Engineer: The target is human HMCES, an abasic site processing protein: CGRTSCHLPRDVLTRACAYQDRRGQQRLPEWRDPDKYCPSYNKSPQSNSPVLLSRLHFEKDADSSERIIAPMRWGLVPSWFKESDPSKLQFNTTNCRSDTVMEKRSFKVPLGKGRRCVVLADGFYEWQRCQGTNQRQPYFIYFPQIKTEKSGSIGAADSPENWEKVWDNWRLLTMAGIFDCWEPPEGGDVLYSYTIITVDSCKGLSDIHHRMPAILDGEEAVSKWLDFGEVSTQEALKLIHPTENITFHAVSSVVNNSRNNTPECLAPV

The starting nanobody is: EVQLVESGGRLVRTGGSLRLSCAASGFTFSTYAMGWFRQAPGKEREVVAAISWSGGITWHADFVKGRFTISRDNAKNTVYLQMNSLKPEDTAVYYCAAKSYHFYDSPKEYDYWGQGTQVTVSS

Predicted structure:
């Protein structure tokens, strides 16, 4: 998983993240560094994307079921990294394989500190290799969505106005991540960065690609992954598995160029 | 205390019409999406229609499309289901349900549920 879409305006994104804390209280996540949020249909590694994490990471004695939303750098920079430039990291931390997460120091250490996050996206892209050619067919992959209508407009189909309303009720993809905090040796702000955990693809995606992000399907899974105060690493890792509750459609090659940031990137072809 | 109270269910003839109401209290109604579900004996609960927190977006199941209309009145904290051209297959207990902001087609996603109101459609 190396390309996502996360394009919603901040207020729409925040409402899509409404949740209940452990006491049943309705809440919206509180933003940290909201000015670093850069919405785009075409996010690549090293860009910032919003993640959810427990308030307990920021506030002594906070309720660990309360959520913070913050933009973080895609591509985990370990806290022990000694160079001044994160681009000099000599191994790829865009993704973390679930079957080796406890064997890699870059991931095991922050995971042991409870540094679990939920990576948010509209969905992700994967490229299917076509047999016998070097051509690749991109697909946009996302949670199944309920088809919305304008109020009072029964049966209205596929008009541009109805297309735009799809996003007002969009179910965000929620992927399991690990983050770390790196203090630059020359000073400056702490860099928060994340990796997306991957698993073997479910049967439904296996013809597109052999790996998929570890998807947290539903609020129980999301809550348990985030709540490092109440849910141990060992218990949290039981949440990491493929899901069949996923859908996709083919998209044009516009998305291939990471500079293209238009709705055409995810439009069905 | 959160309460959702359905009303308006009764016996009607095939082809008839009925309007269900669901009165909400104990939470900020205008920040919740609402759904109508139904459950016939021996069947699983299924989504019939849903409406966003603002009322600007709706969804109706294919089996009721063109016959049922969901609506809401945020000033009265009430969601409605107008049911026209009723069929015997529509016989079920109808439930309203609430979820913060967004609606879904799965009952598992909803936080609050009413007790239900019986709709019976006779030949």
């Amino acid at each position: 998983c190396g390309r996502t879409s996360c394009h919603l305006p901040r207020d729409v994104l925040t409402r899509a993240c409404a949740y209940q804390d452990r006491r049943g209280q309705q809440r919206l996540p509180e933003w940290r560094d909201p000015d670093k949020y850069c919405p785009s249909y075409n996010k690549s590694p090293q860009s910032n994307s919003p993640v959810l994490l427990s308030r307990l990471h920021f506030e002594k004695d906070a309720d660990s079921s309360e959520r913070i939303i913050a933009p973080m750098r895609w591509g985990l920079v370990p806290s022990w990294f000694k160079e001044s430039d994160p681009s000099k990291l000599q191994f790829n931390t865009t993704n973390c394989r679930s079957d080796t997460v406890m064997e890699k120091r870059s991931f095991k250490v922050p995971l042991g500190k409870g540094r679990r996050c939920v990576v948010l996206a509209d969905g992700f892209y994967e490229w299917q290799r076509c047999q016998g050619t070097n051509q690749r067919q991109p697909y946009f992959i996302y949670f199944p969505q309920i088809k919305t209508e304008k109020s009072g407009s029964i049966g209205a189909a596929d008009s541009p106005e109805n297309w735009e309303k799809v996003w007002d009720n969009w179910r965000l993809l929620t992927m399991a991540g690990i983050f770390d905090c790196w203090e630059p040796p020359e000073g400056g702000d702490v860099l928060y960065s994340y990796t997306i955990i991957t698993v073997d693809s479910c049967k439904g995606l296996s013809d597109i690609h052999h790996r998929m992000p570890a998807i947290l399907d539903g609020e129980e899974a999301v809550s348990k992954w985030l709540d490092f105060g109440e849910v141990s690493t060992q218990e949290a890792l039981k949440l990491i598995h493929p899901t069949e509750n996923i859908t996709f459609h083919a998209v044009s090659s516009v998305v291939n160029n990471s500079r293209n940031n238009t709705p055409e990137c995810l439009a069905p072809v | 205390e959160v309460q959702l109270v359905e009303s308006g269910g009764r016996l009607v003839r095939t082809g008839g019409s009925l309007r269900l109401s669901c009165a909400a209290s104990g939470f900020t109604f205008s920040t919740y999406a609402m759904g109508w579900f139904r459950q016939a004996p021996g069947k699983e609960r299924e989504v019939v229609a849903a409406i966003s927190w603002s009322g600007g977006i709706t969804w109706h199941a294919d089996f009721v499309k063109g016959r049922f209309t969901i609506s809401r009145d945020n000033a009265k904290n009430t969601v409605y289901l107008q049911m026209n051209s009723l069929k015997p297959e529509d016989t079920a207990v109808y439930y309203c349900a609430a979820k913060s902001y967004h609606f879904y087609d799965s009952p598992k996603e909803y936080d609050y549920w009413g007790q239900g109101t019986q709709v019976t459609v006779s030949s």

Where do they meet?

Analyst: All structures and binding outcomes here are a model's predictions, not measurements. Numbering runs sequentially along each chain, without an antibody scheme. The binder's CDR2 lies along target loop residues I146 to E149. In CDR3, Y101 rests on target R15, A18 and L28, H102 on A16 and N169, and F103 on I146, T148 and N169.

Engineer: Binder H102 also hydrogen-bonds to the backbone of target D168. Would H102→T tighten or loosen the grip?

Analyst: Loosen it greatly, by prediction. No reliable pose emerges. Threonine may be too short to reach histidine's partners.

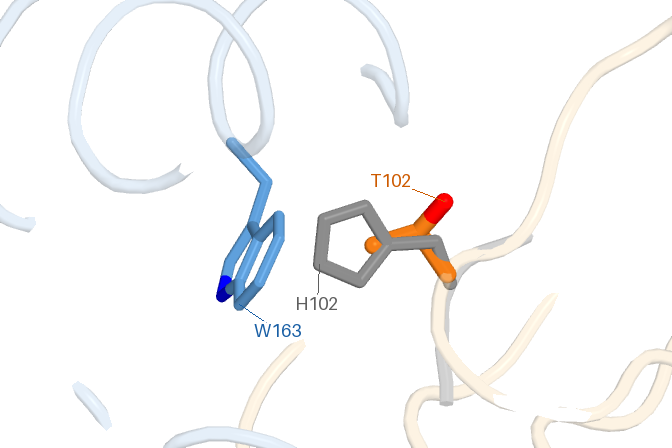
H102→T near target W163, with the old binder overlaid on the new pose, the old side chain gray, the new orange and target residues blue. These views use one predicted model apiece and draw its polar contacts as dashes; the text goes by what most predictions agree on, which may be fewer bonds.

Engineer: If H102→Y, at that same contact, were the only difference, would binding stay the same?

Analyst: No, it is predicted to decrease, and the pose is uncertain. A larger aromatic ring apparently cannot reproduce histidine's fit and hydrogen bond.

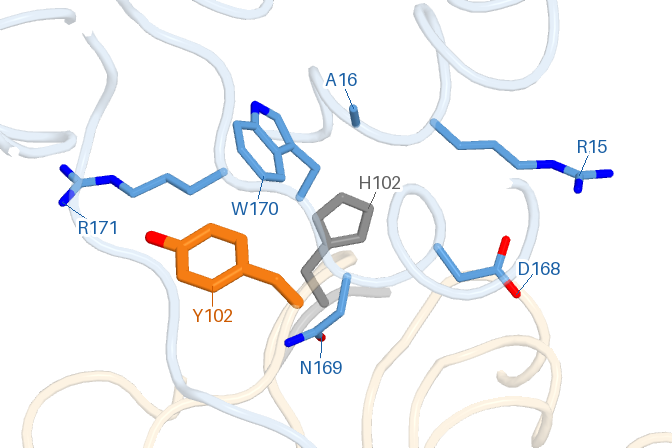
H102→Y with target A16, D168, N169 and W170.

Engineer: Consider G26→R/H102→Q, replacing that histidine and a binder glycine with no steady contact. Does it raise, lower or preserve binding?

Analyst: It probably lowers predicted binding. Without a dependable pose, neither substitution can be blamed. The starting design remains the parent.

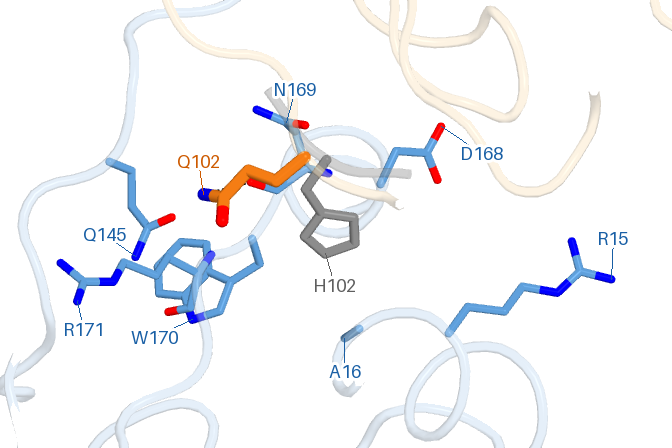
H102→Q with target A16, Q145, D168 and N169.

Engineer: Give me a call on H102→Q/D111→H, where binder D111 only grazes target Q20: keep, cut or indifferent?

Analyst: Keep; predicted binding improves, and this candidate becomes the parent. Q102 still lies against target A16 and N169 and hydrogen-bonds to the W170 backbone. H111 packs against target Q20 and hydrogen-bonds to it, although binder H60 loses its bond to target E149. Either new polar contact could contribute.

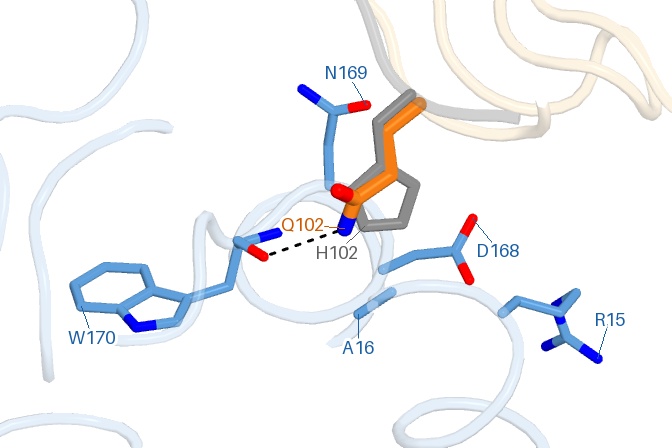
H102→Q with target A16, D168, N169 and W170.

Engineer: Is S30→Y/H111→D harmful or helpful? Binder S30 has no stable contact, and H111 holds target Q20.

Analyst: Very harmful in the model, which cannot place the binder with confidence. The added bulk in CDR1, the loss of histidine or both could be responsible.

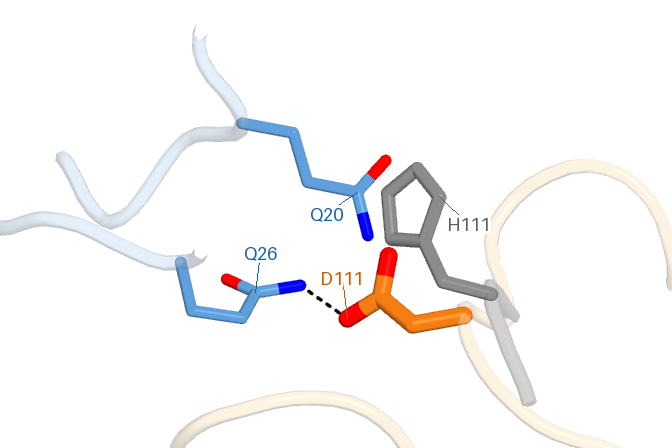
H111→D with target Q20 and Q26.

Engineer: Q102→S/H111→D replaces the residues bonding to target W170 and Q20. Is binding preserved?

Analyst: No, it is predicted to fall sharply. The pose shifts, S102 only brushes target N169, and D111 meets Q20 without a hydrogen bond. Serine may lack the reach to stand in for glutamine, though it is not the only change.

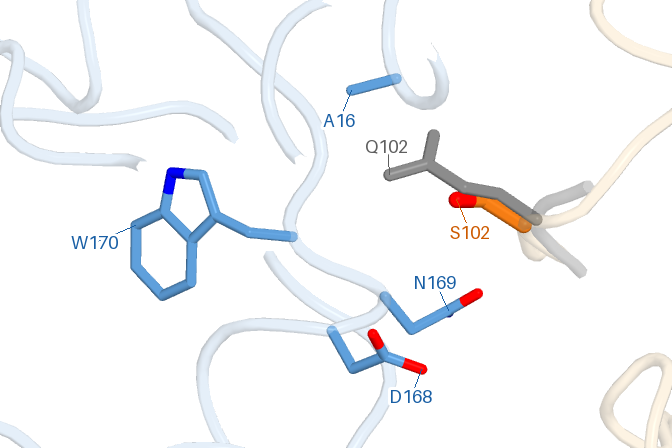
Q102→S with target A16, D168, N169 and W170.

Engineer: Binder I57 rests on target K165 and D168. Would I57→K/H111→D, again replacing Q20's partner, tighten or loosen the grip?

Analyst: Probably loosen it, the prediction says. Yet K57 forms a salt bridge with target D168 and hydrogen-bonds to the E164 and K165 backbones. The cost of stripping water from lysine, or the lost bond to target Q20, might offset those gains.

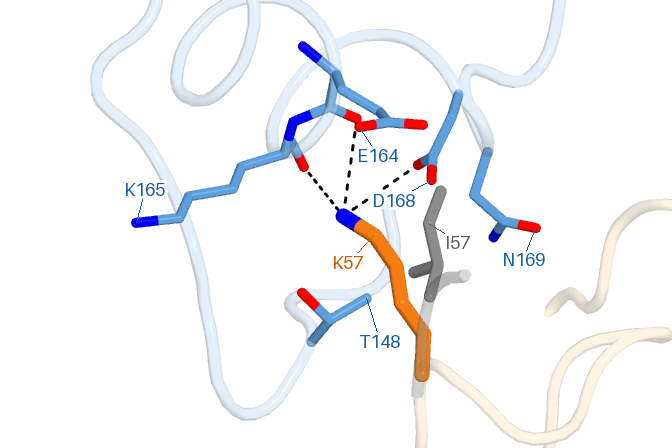
I57→K with target T148, E164, K165 and D168.

Engineer: Binder G56 has no steady contact. With G56→D alone, would binding stay the same?

Analyst: No, it is expected to increase, making this the parent. D56 only skims target E149, K150 and K165, but binder T58 gains hydrogen bonds to E149, and I57 settles on T148. Aspartate may suit the nearby lysines or steady a loop that glycine leaves flexible.

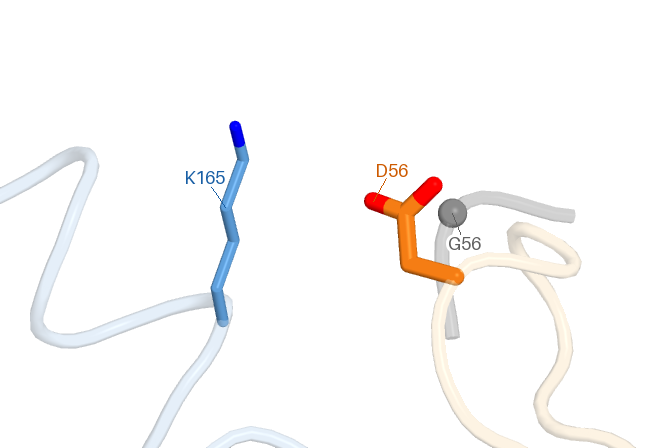
G56→D with target K165.

Engineer: Consider D56→G/Q102→L/H111→D, which replaces that aspartate, the glutamine now bonding to the target's D168 and W170 backbones, and Q20's partner. What happens to binding?

Analyst: Predicted binding drops steeply, with no trustworthy pose. Leucine's side chain cannot make glutamine's hydrogen bonds, a plausible cause that is entangled with the two reversions.

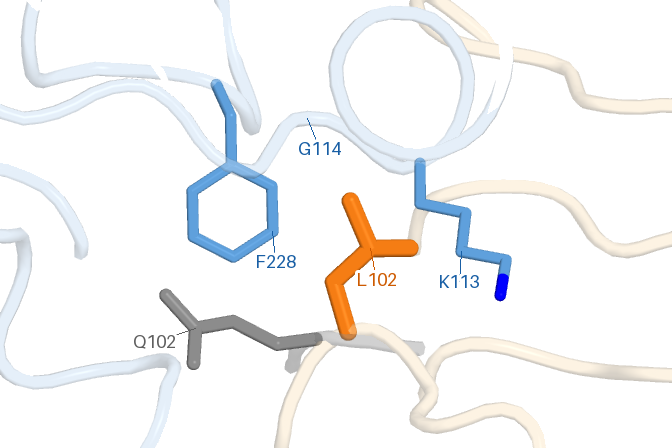
Q102→L near target K113, G114 and F228, with the old binder overlaid on the new pose.

Engineer: Binder S52 just reaches target D168. Your call on S52→R?

Analyst: Cut; computed binding worsens. R52 makes a salt bridge with target D168, but binder I57 loses its packing there, and D105 comes off target I146. The long arginine may disturb its neighbours more than the charge pair repays.

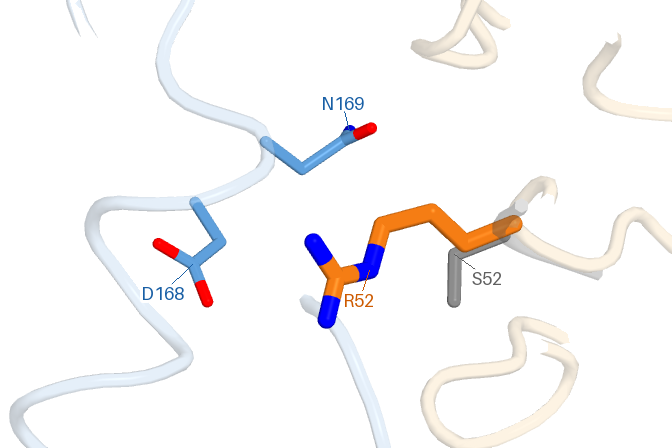
S52→R with target D168 and N169.

Engineer: Is H111→D by itself harmful or helpful, given the histidine's bond to target Q20?

Analyst: Neither; it is modelled as roughly neutral, and the parent retains H111. D111 still lies against target Q20 and hydrogen-bonds to Q26 instead. That casts suspicion on its companion substitutions in earlier candidates, although those lack D56, which might cushion the change here.

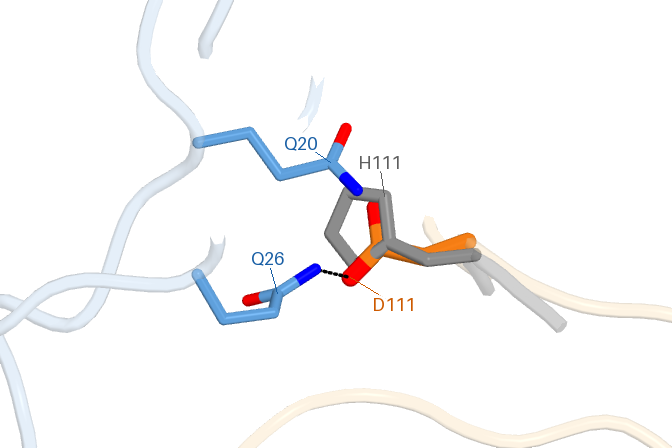
H111→D with target Q20 and Q26.

Engineer: Is binding preserved in D56→G/S100→V/H111→D? Besides the two reversions, it replaces a serine lightly touching target A18 and Q26.

Analyst: No, predicted binding is much reduced, and the placement is unreliable. Branched valine may crowd CDR3, while glycine presumably surrenders the benefit of D56. Their shares cannot be separated.

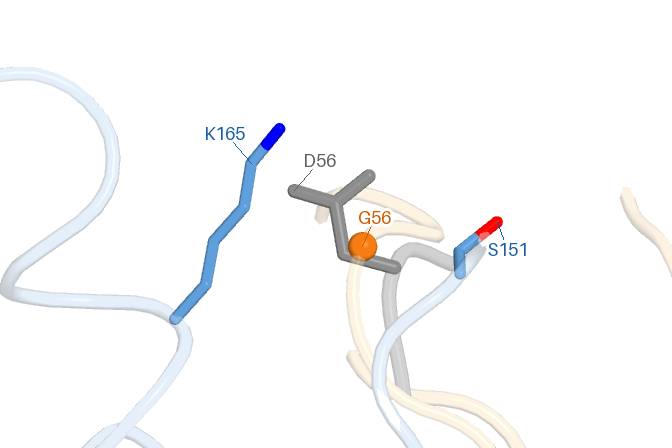
D56→G with target S151 and K165.

Engineer: Binder S106 has no lasting target contact. Would S106→R tighten or loosen the grip?

Analyst: Tighten it slightly in the prediction, so R106 joins the parent. It reaches target D217 for a salt bridge but also approaches the positive R171, which may limit the gain.

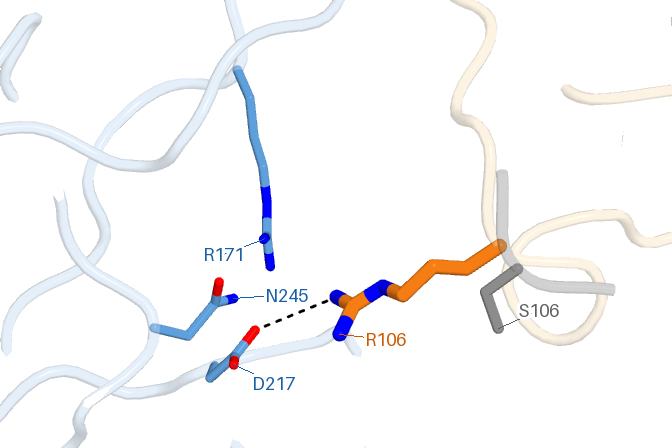
S106→R with target R171, D217 and N245.

Engineer: Binder S54 has no steady partner, W59 lies on target I146 and K147, and H111 now contacts Q20 and Q26. Would S54→H/W59→H/H111→N leave binding unchanged?

Analyst: No, modelled binding increases, and all three carry forward. H54 hydrogen-bonds to target D168, H59 stays on I146 while bonding to the K147 backbone, and N111 bonds to both Q20 and Q26. Better polar pairing is a likely reason, but no single substitution can take the credit.

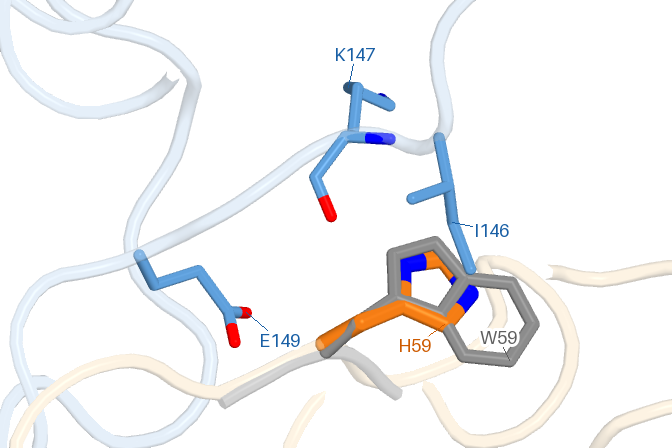
W59→H with target I146, K147 and E149.

Engineer: Consider S100→P/F103→M. The serine grazes target A18 and Q26, and the phenylalanine covers I146, T148 and N169. Does binding rise, fall or hold?

Analyst: It is predicted to fall. P100 packs more closely on target A18 and Q26, while M103 keeps the backbone bond to N169 but loses the packing there. Proline may strain the loop, or flexible methionine may fill the space less well than a ring.

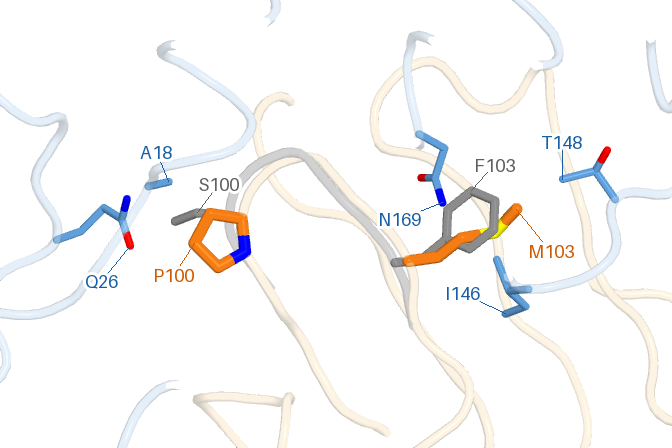
S100→P/F103→M with target A18, Q26, I146, T148 and N169.

Engineer: Binder Y32 leans on target Q26. Is Y32→H a keep, a cut or indifferent?

Analyst: Keep; computed binding improves slightly, giving a new parent. H32 hardly meets target Q26, and binder Y112 now packs there. The smaller ring may make room for it.

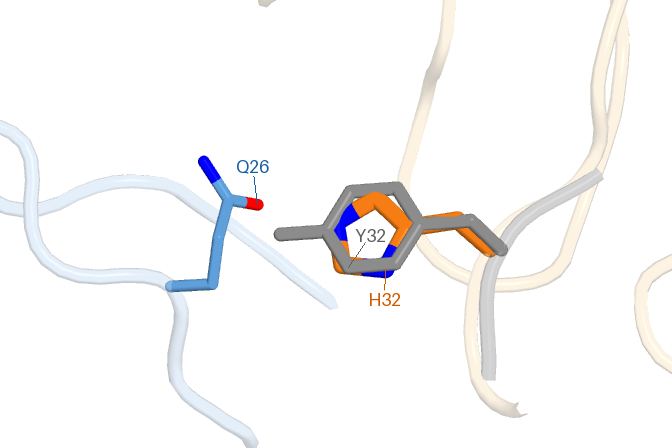
Y32→H with target Q26.

Engineer: Is K99→R/F103→M/D105→E harmful or helpful? Binder K99 has no steady contact, F103 covers target I146, T148 and N169, and D105 touches I146.

Analyst: Slightly harmful, as modelled. R99 brushes target A18 and E105 stays on I146, but M103 retains only N169. Binder H54 and Q102 also lose their bonds to target D168. Methionine again covers less than phenylalanine, which may matter, though neither candidate isolates it.

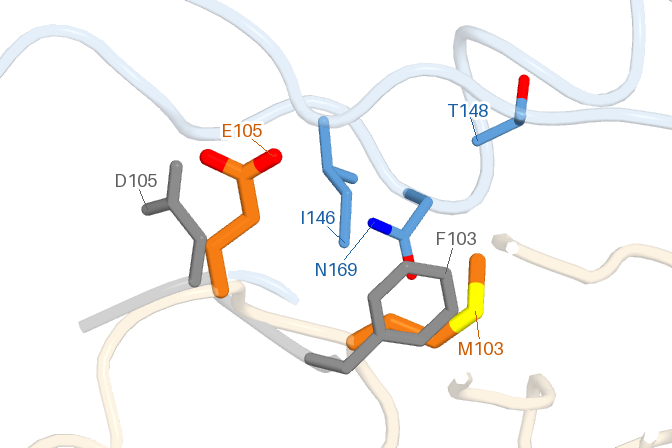
F103→M/D105→E with target I146, T148 and N169.

Engineer: H54→S/Q102→M/R106→Y replaces the residues bonding to target D168, W170 and D217. Is binding preserved?

Analyst: No, the predicted loss is large, and no convincing pose remains. Giving up several polar links together is a plausible cause; methionine has roughly glutamine's length but lacks its amide.

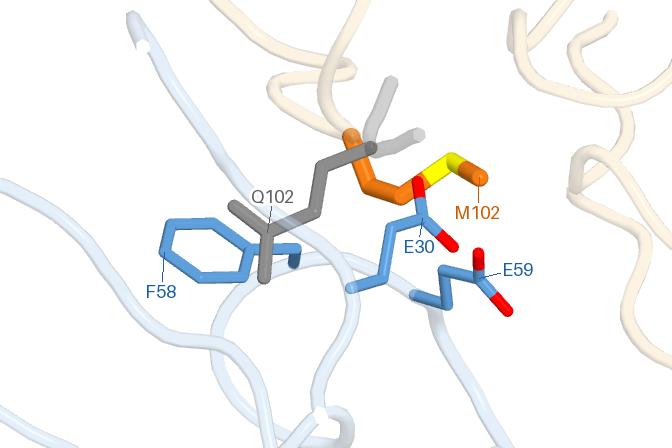
Q102→M near target E30, F58 and E59, with the old binder overlaid on the new pose.

Engineer: Which design comes out best overall?

Analyst: The one carrying Y32→H/S54→H/G56→D/W59→H/H102→Q/S106→R/D111→N. It is predicted to bind far better than the start, with a confidently modelled interface. Its sequence is: EVQLVESGGRLVRTGGSLRLSCAASGFTFSTHAMGWFRQAPGKEREVVAAISWHGDITHHADFVKGRFTISRDNAKNTVYLQMNSLKPEDTAVYYCAAKSYQFYDRPKEYNYWGQGTQVTVSS

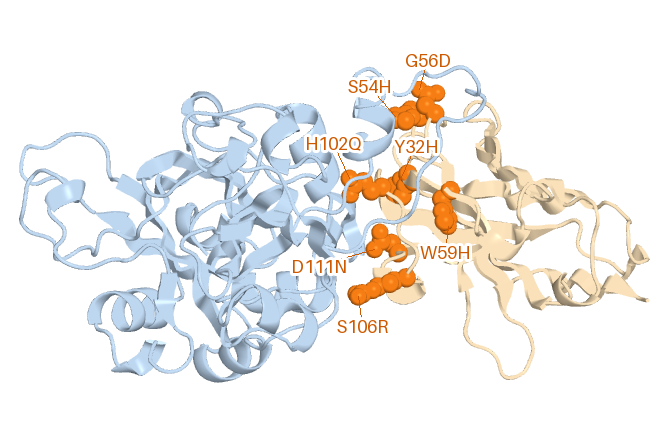
The whole final complex, with the target pale blue, the binder pale orange and side chains that differ from the start as orange spheres.

Engineer: What does this target want from a binder?

Analyst: The predictions favor an interface carried by CDR2 and CDR3. At binder position 102, they favor a polar side chain, glutamine in the best design, that fits against target A16 and N169 and reaches the backbone at D168 and W170. Aromatic residues flank it, with Y101 on target R15 and L28, and F103 on I146, T148 and N169.

In CDR2, they favor aspartate at 56, I57 for packing and T58 hydrogen-bonded to target E149. Histidines at 54 and 59 do well together with asparagine at 111, a fairly tolerant polar position facing target Q20 and Q26. Arginine at 106, reaching target D217, and histidine at 32 add small predicted gains.

They disfavor threonine or tyrosine at 102 and arginine at 52. Serine, leucine or methionine at 102, methionine at 103, valine or proline at 100 and tyrosine at 30 are suspect, but appear only alongside other substitutions. A new salt bridge to target D168 is not enough for a predicted gain, so weigh each added contact against those it displaces.